The binder in this study covers a patch of helices, loops and strands on a bacterial type I site-specific deoxyribonuclease. It is a nanobody, and it meets this surface with both its CDR loops and its framework. Nobody has made or tested these binders, so every structure and binding effect is a prediction.

Target: MSPAAAPPATAAGPLTVALRLVADRIPRLRIQEGRISEQDTKRILITPAVEALGWDILDIDKVRNEYRHNSADNPVDYALFLNRSPVLFVEAKPLGHSLNDRKWIVQTINYANAAGVDWCVLTNGAEWRIYI

Starting nanobody: QVQLQESGGGLVQAGGSLRLSCAASGSVSSLRNVGWYRQAPGKQREFVAISVGSSTTYAGSVKGRFTISRDNAKNTVYLQMNSLEPEDTAVYYCNVILNGRAYWGQGTQVTVSA

Structure prediction before any mutation:
Amino acid sequence: MSPAAAPPATAAGPLTVALRLVADRIPRLRIQEGRISEQDTKRILITPAVEALGWDILDIDKVRNEYRHNSADNPVDYALFLNRSPVLFVEAKPLGHSLNDRKWIVQTINYANAAGVDWCVLTNGAEWRIYI
Amino acid sequence: QVQLQESGGGLVQAGGSLRLSCAASGSVSSLRNVGWYRQAPGKQREFVAISVGSSTTYAGSVKGRFTISRDNAKNTVYLQMNSLEPEDTAVYYCNVILNGRAYWGQGTQVTVSA
């Protein structure tokens, strides 16, 4: 839901402002619900949100897509790096998909444990769920 | 650690123009999320403009008059302010978000006289 009313009296912080820029795209995309793929969701909502959080998405040493920590792994959709080590894995689903079933994140959590990554995120671009 | 320093503020008559600069230094490789905020006396700090990647967004009160830009080679963010009005009088702060952390400058005063 995009607010049509004026912002709250308390000023939004800079992270909130940046993420609202991305979130404002959601209402138009929901009109085309069913036609928005996982790749479209990544391109329009998820990658821009990662960039809005200040990650340099053009720097392969900071953000990798389809990342395999071990060559035998299935890829995770995003890995974010600090000091050349992965610190966060992100699993993406299409905008219209429910995130309620834990099966969507279980494999990613297992890969994160093996890689020493403490944080996993499951998102469809509109909802973001954080797992430790 | 990132340090931000604003410059270019000052006193200007209504209808005039100013260009603010924000130089980023320290552990800065590339600026992907930069912004300008302002705080008028007695008011809360408010959003003015942001640039995230190739996208820009402005507060409604400044759209069409203000332009945010950046020079990544110089790690510098700009705010071109045209058609200034007395209501634009405020301390202007530059903001950078890098790897999930927000950094703020110390501010530069802009005063627009009638």

Each mutant carries one or more swaps in the nanobody and is compared with the template, the best design so far. Numbering runs straight along each chain, without an antibody scheme.

## Mutant 1: CDR1 position 32

Q: Can I order R32K without worrying about losing binding?

A: No, predicted binding drops sharply. The binder's R32 forms salt bridges with target E51 and D56 and lies against target L58. With lysine, the complex has no reliable modelled arrangement. The charge is unchanged, so arginine's longer reach and broad guanidinium group probably matter for spanning these acidic side chains.

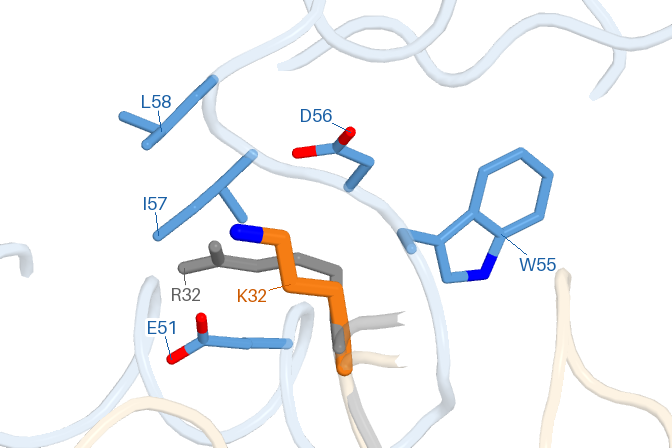
R32K near target E51, D56 and L58, with the old side chain gray, the new one orange and target residues blue. Dashes in these pictures mark polar contacts in a single prediction; a bond that most other predictions lack is treated as absent in the text.

## Mutant 2: positions 50, 53 and 99

Q: Would the I50Y, G53N, N99S variant outcompete the template for the target?

A: No, it is predicted to lose. In the template, CDR2's I50 rests on target V17 and L21, and G53 grazes target E51. CDR3's N99 touches target W55 and L82, with a backbone hydrogen bond to target G54. The mutant cannot be placed with confidence, and any of its swaps could be responsible.

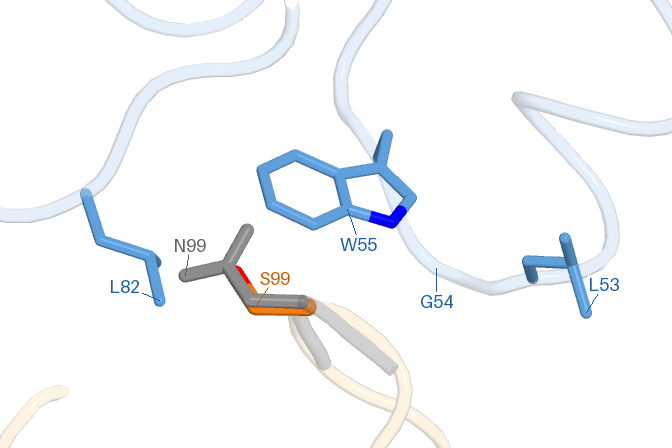
N99S beside target L53, G54, W55 and L82.

## Mutant 3: CDR2 position 57

Q: Does T57L weaken or strengthen the association with the target?

A: It strengthens the predicted association. Both threonine and leucine touch L21 on a target helix, and the binder's S55 now joins in. Trading a polar hydroxyl for more hydrocarbon plausibly suits this greasy partner. T57L goes into the template.

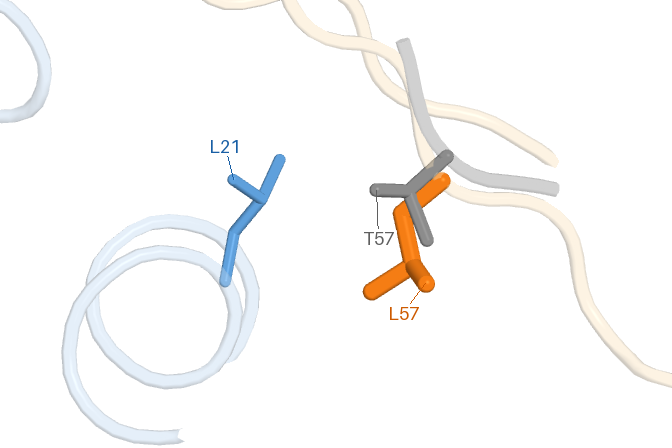
T57L next to target L21.

## Mutant 4: CDR3 positions 99 and 100

Q: Does the pair N99F and G100F damage binding?

A: It doesn't; predicted binding improves. F99 keeps asparagine's contacts with target W55 and L82 and adds target K62. G100 offered only a backbone hydrogen bond to target L53, whereas F100 also nestles against target L53, W55, L80 and L88.

The backbone hydrogen bonds at both positions survive, so the rings seem to bury more hydrophobic surface without disturbing the loop. Binder R32 loses touch with target L58, and binder S55 with target L21. Both swaps join the template.

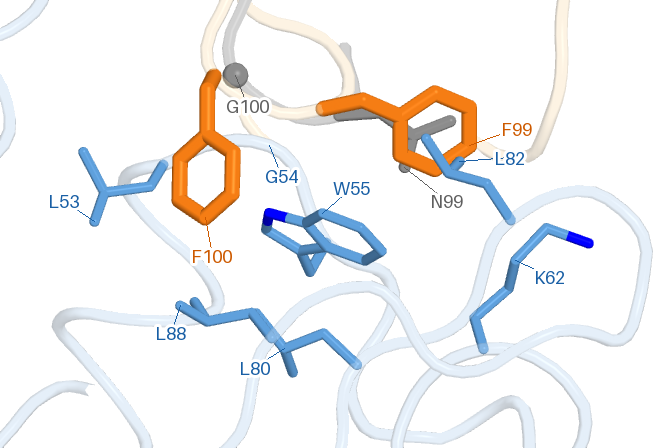
N99F and G100F among target L53, W55, K62, L80, L82 and L88.

## Mutant 5: CDR3 positions 99, 100 and 102

Q: True or false: the F99S, F100Q, A102P variant would outperform the template.

A: False, it is expected to underperform. S99 retains only the backbone hydrogen bond to target G54. Q100 hydrogen bonds to G54 and touches target W55, but gives up the target leucines. P102 meets target P14 more fully than alanine does, while binder R32 loses its salt bridge to target D56. The polar contacts seem a poor trade for the rings, though the swaps cannot be judged separately.

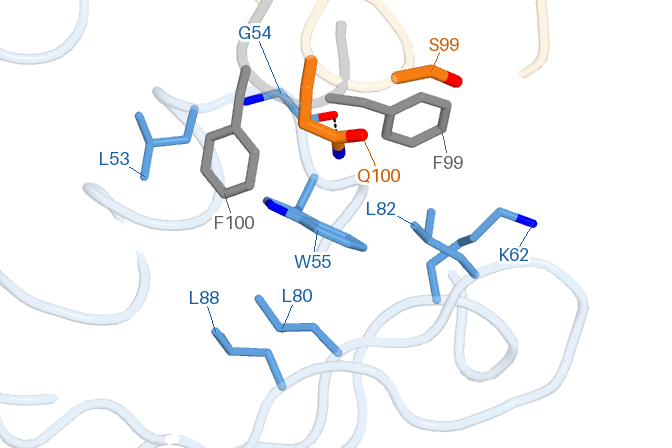
F99S and F100Q facing target G54, W55, L80, L82 and L88.

## Mutant 6: positions 57 and 99

Q: True or false: L57I with F99N changes binding very little.

A: False; modelled binding deteriorates. I57 still touches target L21. N99 keeps target G54, W55 and L82 but lets go of K62, and binder S30 loses a hydrogen bond to target D56. This fits a preference for the ring at 99, although isoleucine's different branching could also contribute.

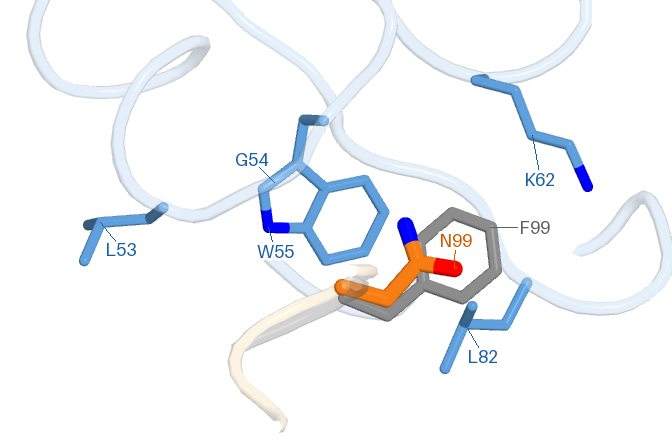
F99N near target G54, W55, K62 and L82.

## Mutant 7: positions 53 and 97

Q: Can I order G53N plus I97V without putting binding at risk?

A: No, binding is predicted to drop. N53 makes fuller contact with target E51 than glycine does, but binder V52 loses that partner, and the bond from binder S30 to target D56 disappears. In CDR3, V97 touches the same target residues as isoleucine: P14, L15 and L53. Valine may fill that space less well, or asparagine may unsettle CDR2.

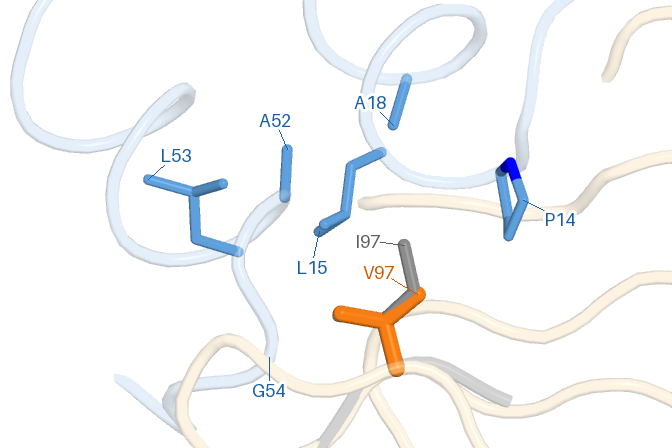
I97V among target P14, L15 and L53.

## Mutant 8: CDR2 position 57

Q: Would the L57Y variant outcompete the template?

A: Plausibly not; the two are evenly matched in the prediction. Tyrosine takes over leucine's contact with target L21, so a ring seems an acceptable cover for it. Nearby, binder I50 parts from target A18 and binder V52 from target L21, which may offset any gain. The template keeps L57.

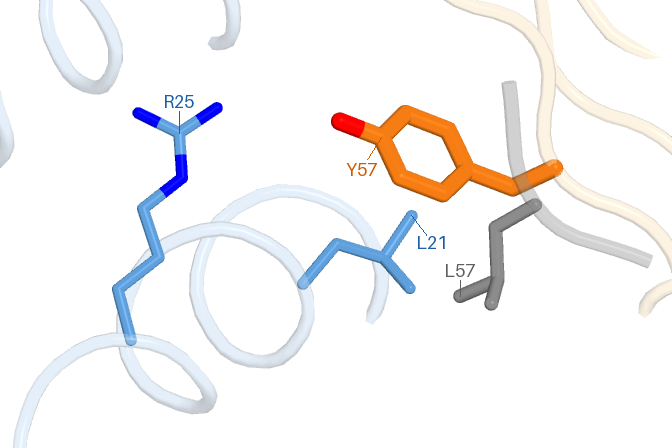
L57Y beside target L21 and R25.

## Mutant 9: positions 53 and 97

Q: Do G53R and I97S together weaken or strengthen the association?

A: They weaken it greatly in the prediction, leaving no dependable pose. Serine is small and polar, probably a poor substitute for I97 against target P14, L15 and L53. Arginine might seem attractive near target E51, but it needs far more room than the binder's G53. Either swap could be at fault.

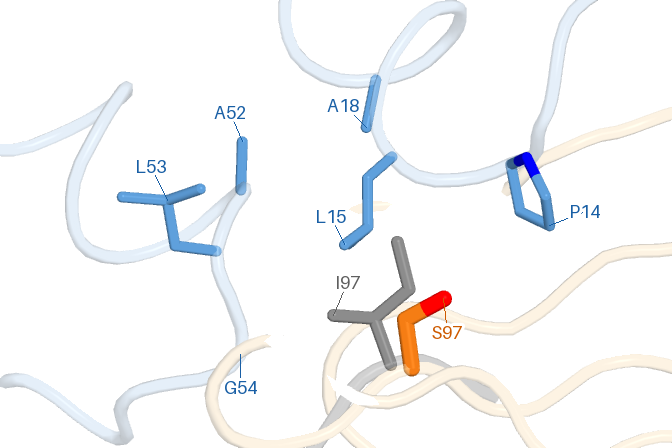
I97S with target P14, L15, A18 and L53.

## Mutant 10: positions 50 and 97

Q: Does combining I50V with I97M damage binding?

A: It does; predicted binding suffers. The shorter V50 keeps target V17 but no longer reaches A18. M97 retains target P14, L15 and L53 and adds G54. A flexible methionine may fit less snugly than branched isoleucine, but the contacts do not settle which swap is costly.

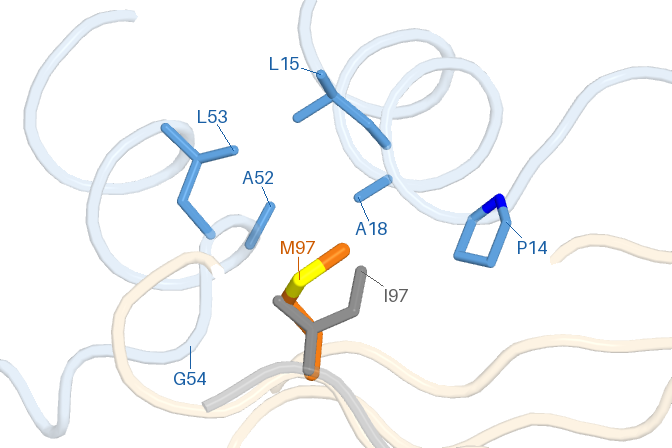
I97M near target P14, L15, L53 and G54.

## Mutant 11: CDR2 positions 50, 52 and 57

Q: True or false: the I50V, V52I, L57Y variant would outperform the template.

A: True, it is predicted to come out ahead. V50 leaves target V17 and A18 and only skims L21. I52 keeps target E51 and A52 but releases L21, which Y57 covers and the binder's framework F47 now reaches. Binder S30 loses its hold on target D56, and binder N33 its close fit against target A52.

The contacts alone do not explain the gain. Since L57Y by itself is neutral, the side chains may fit the target helices better as a group. All three swaps enter the template.

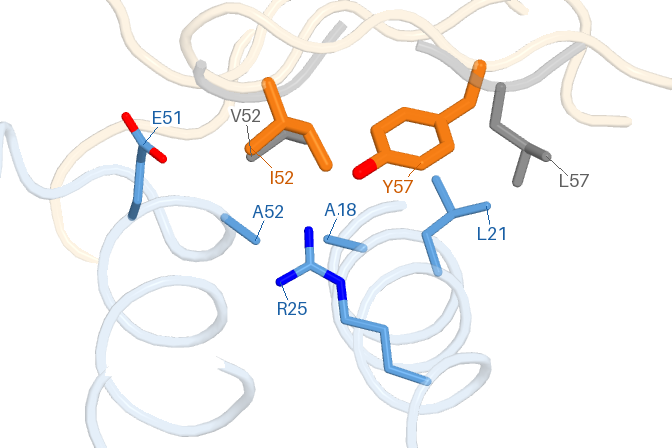
V52I and L57Y alongside target L21, R25, E51 and A52.

## Mutant 12: positions 57, 99 and 100

Q: True or false: Y57L, F99N and F100G together change binding very little.

A: False; computed binding deteriorates badly. L57 still meets target L21, although binder F47 no longer does. N99 loses target K62, and G100 has no side chain to offer target L53, W55, L80 and L88. The backbone hydrogen bonds persist, which suggests that the rings supply much of the grip, with the change at 57 possibly adding to the loss.

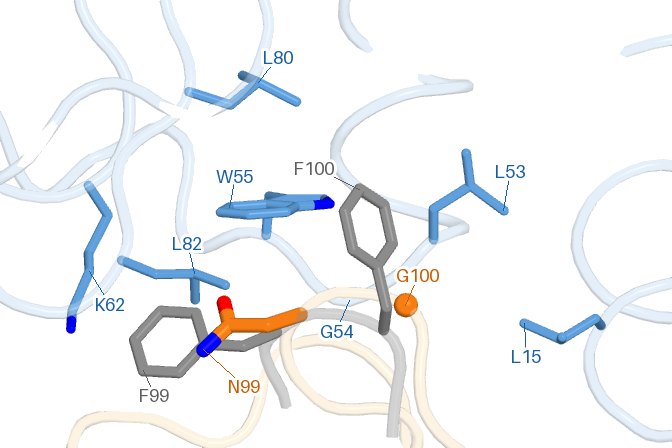
F99N and F100G opposite target L53, W55, K62, L80 and L82.

## Mutant 13: positions 30, 97 and 100

Q: Can I order S30T, I97P and F100V together and count on keeping binding?

A: No, predicted binding falls steeply, and the mutant has no trustworthy placement. CDR1's S30 only brushes target D56, whereas I97 and F100 both sit on hydrophobic surface around target L53. Proline restricts the backbone and removes its amide hydrogen, and valine lacks the ring's reach. The CDR3 swaps are therefore the likelier culprits.

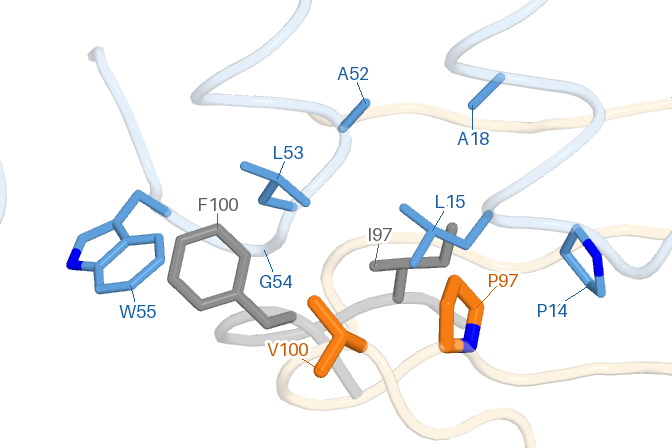
I97P and F100V near target P14, L15, L53 and W55.

## Mutant 14: positions 30 and 98

Q: Would the S30T, L98S variant outcompete the template?

A: No, the prediction has it losing. Before and after, position 30 hardly touches target D56, and CDR3 position 98 hardly touches target L53 and G54. Binder F47 loses target L21, while binder N33, Q39 and R45 pick up target A52, P8 and P7, respectively. These contacts give no clear explanation, though L98 might help shape its loop.

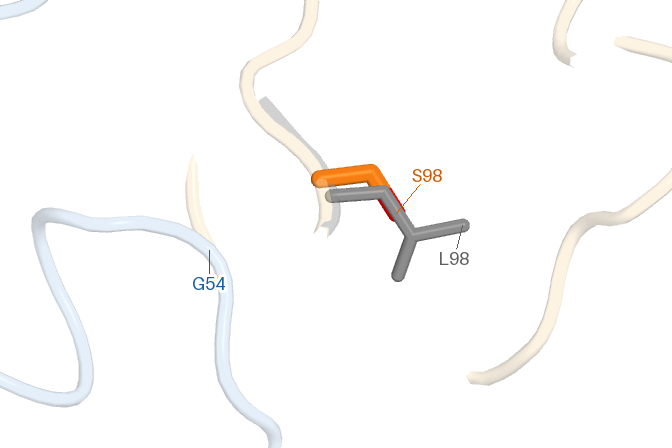
L98S next to target G54.

## Mutant 15: CDR1 position 33

Q: Does N33D weaken or strengthen the association?

A: It weakens the modelled association. The binder's N33 hydrogen bonds to the backbone of target A52. Aspartate still touches A52 but bonds to the backbone of target G54 instead. Binder R32 loses its close fit against target E51, and binder F47 loses target L21. Aspartate lacks asparagine's side-chain hydrogen donor, and its negative charge is probably unwelcome near E51.

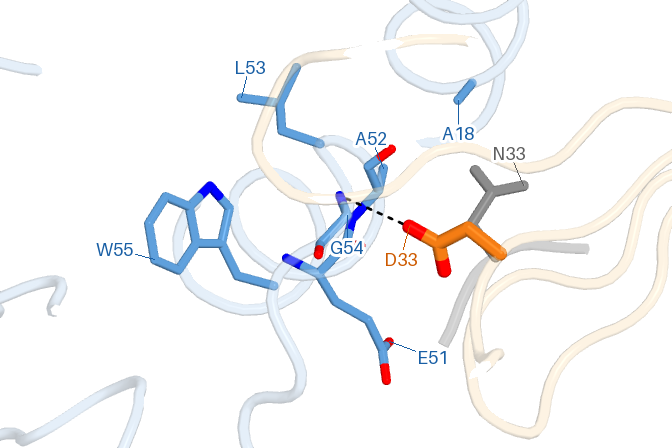
N33D among target E51, A52, L53 and G54.

## Mutant 16: positions 33 and 50

Q: Does N33M with V50H damage binding?

A: It does; binding is expected to suffer. M33 touches target E51 and G54 but forfeits the hydrogen bond to target A52. H50 meets target L21 more fully than valine does, and binder S30 regains target D56. However, binder R32 eases away from target E51, and binder F100 from target L88. Losing asparagine's bond is a plausible cause, though histidine may share the blame.

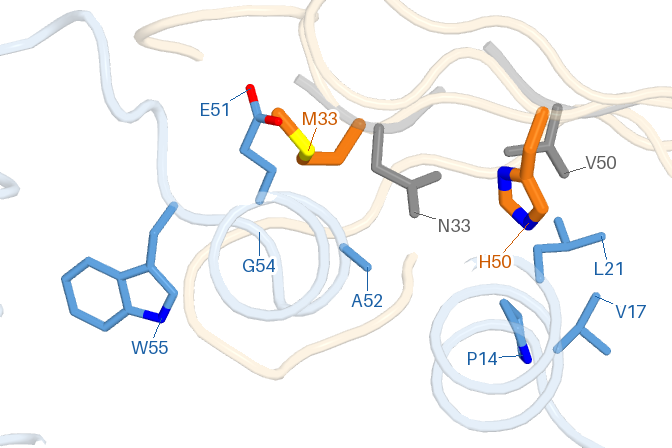
N33M and V50H with target V17, L21, E51, A52 and G54.

## What this target wants

The best design is mutant 11, which is predicted to bind far better than the starting nanobody, with a confidently modelled interface. Relative to the start, it carries I50V, V52I, T57Y, N99F and G100F.

Final nanobody: QVQLQESGGGLVQAGGSLRLSCAASGSVSSLRNVGWYRQAPGKQREFVAVSIGSSTYYAGSVKGRFTISRDNAKNTVYLQMNSLEPEDTAVYYCNVILFFRAYWGQGTQVTVSA

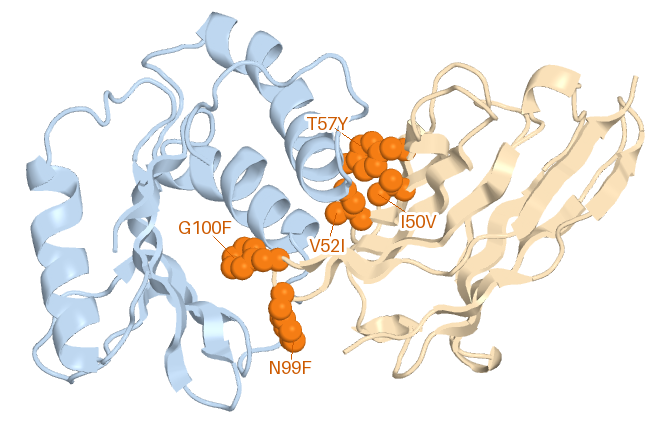
The final complex, with the target pale blue, the binder pale orange and side chains that differ from the start as orange spheres.

The predictions favor a hydrophobic CDR3. Phenylalanines at 99 and 100 cover target W55 and the surrounding leucines while their backbone bonds to target G54 and L53. Isoleucine at 97 fits against target P14, L15 and L53. Every mutant that replaces one of these fares worse, though always alongside other swaps.

In CDR1, the predictions favor arginine at 32 for target E51 and D56, and asparagine at 33 for the backbone of target A52. In CDR2, they favor leucine or tyrosine at 57 over target L21, with the best result when tyrosine accompanies V50 and I52. Framework Y37, F47 and W104 complete the cover over target P14, V17 and L21.

The clearest swaps to avoid are R32K and N33D, each predicted to hurt on its own. With less certainty, the predictions also discourage small or polar replacements for the binder's I97, L98, F99 and F100, and larger residues in place of its G53.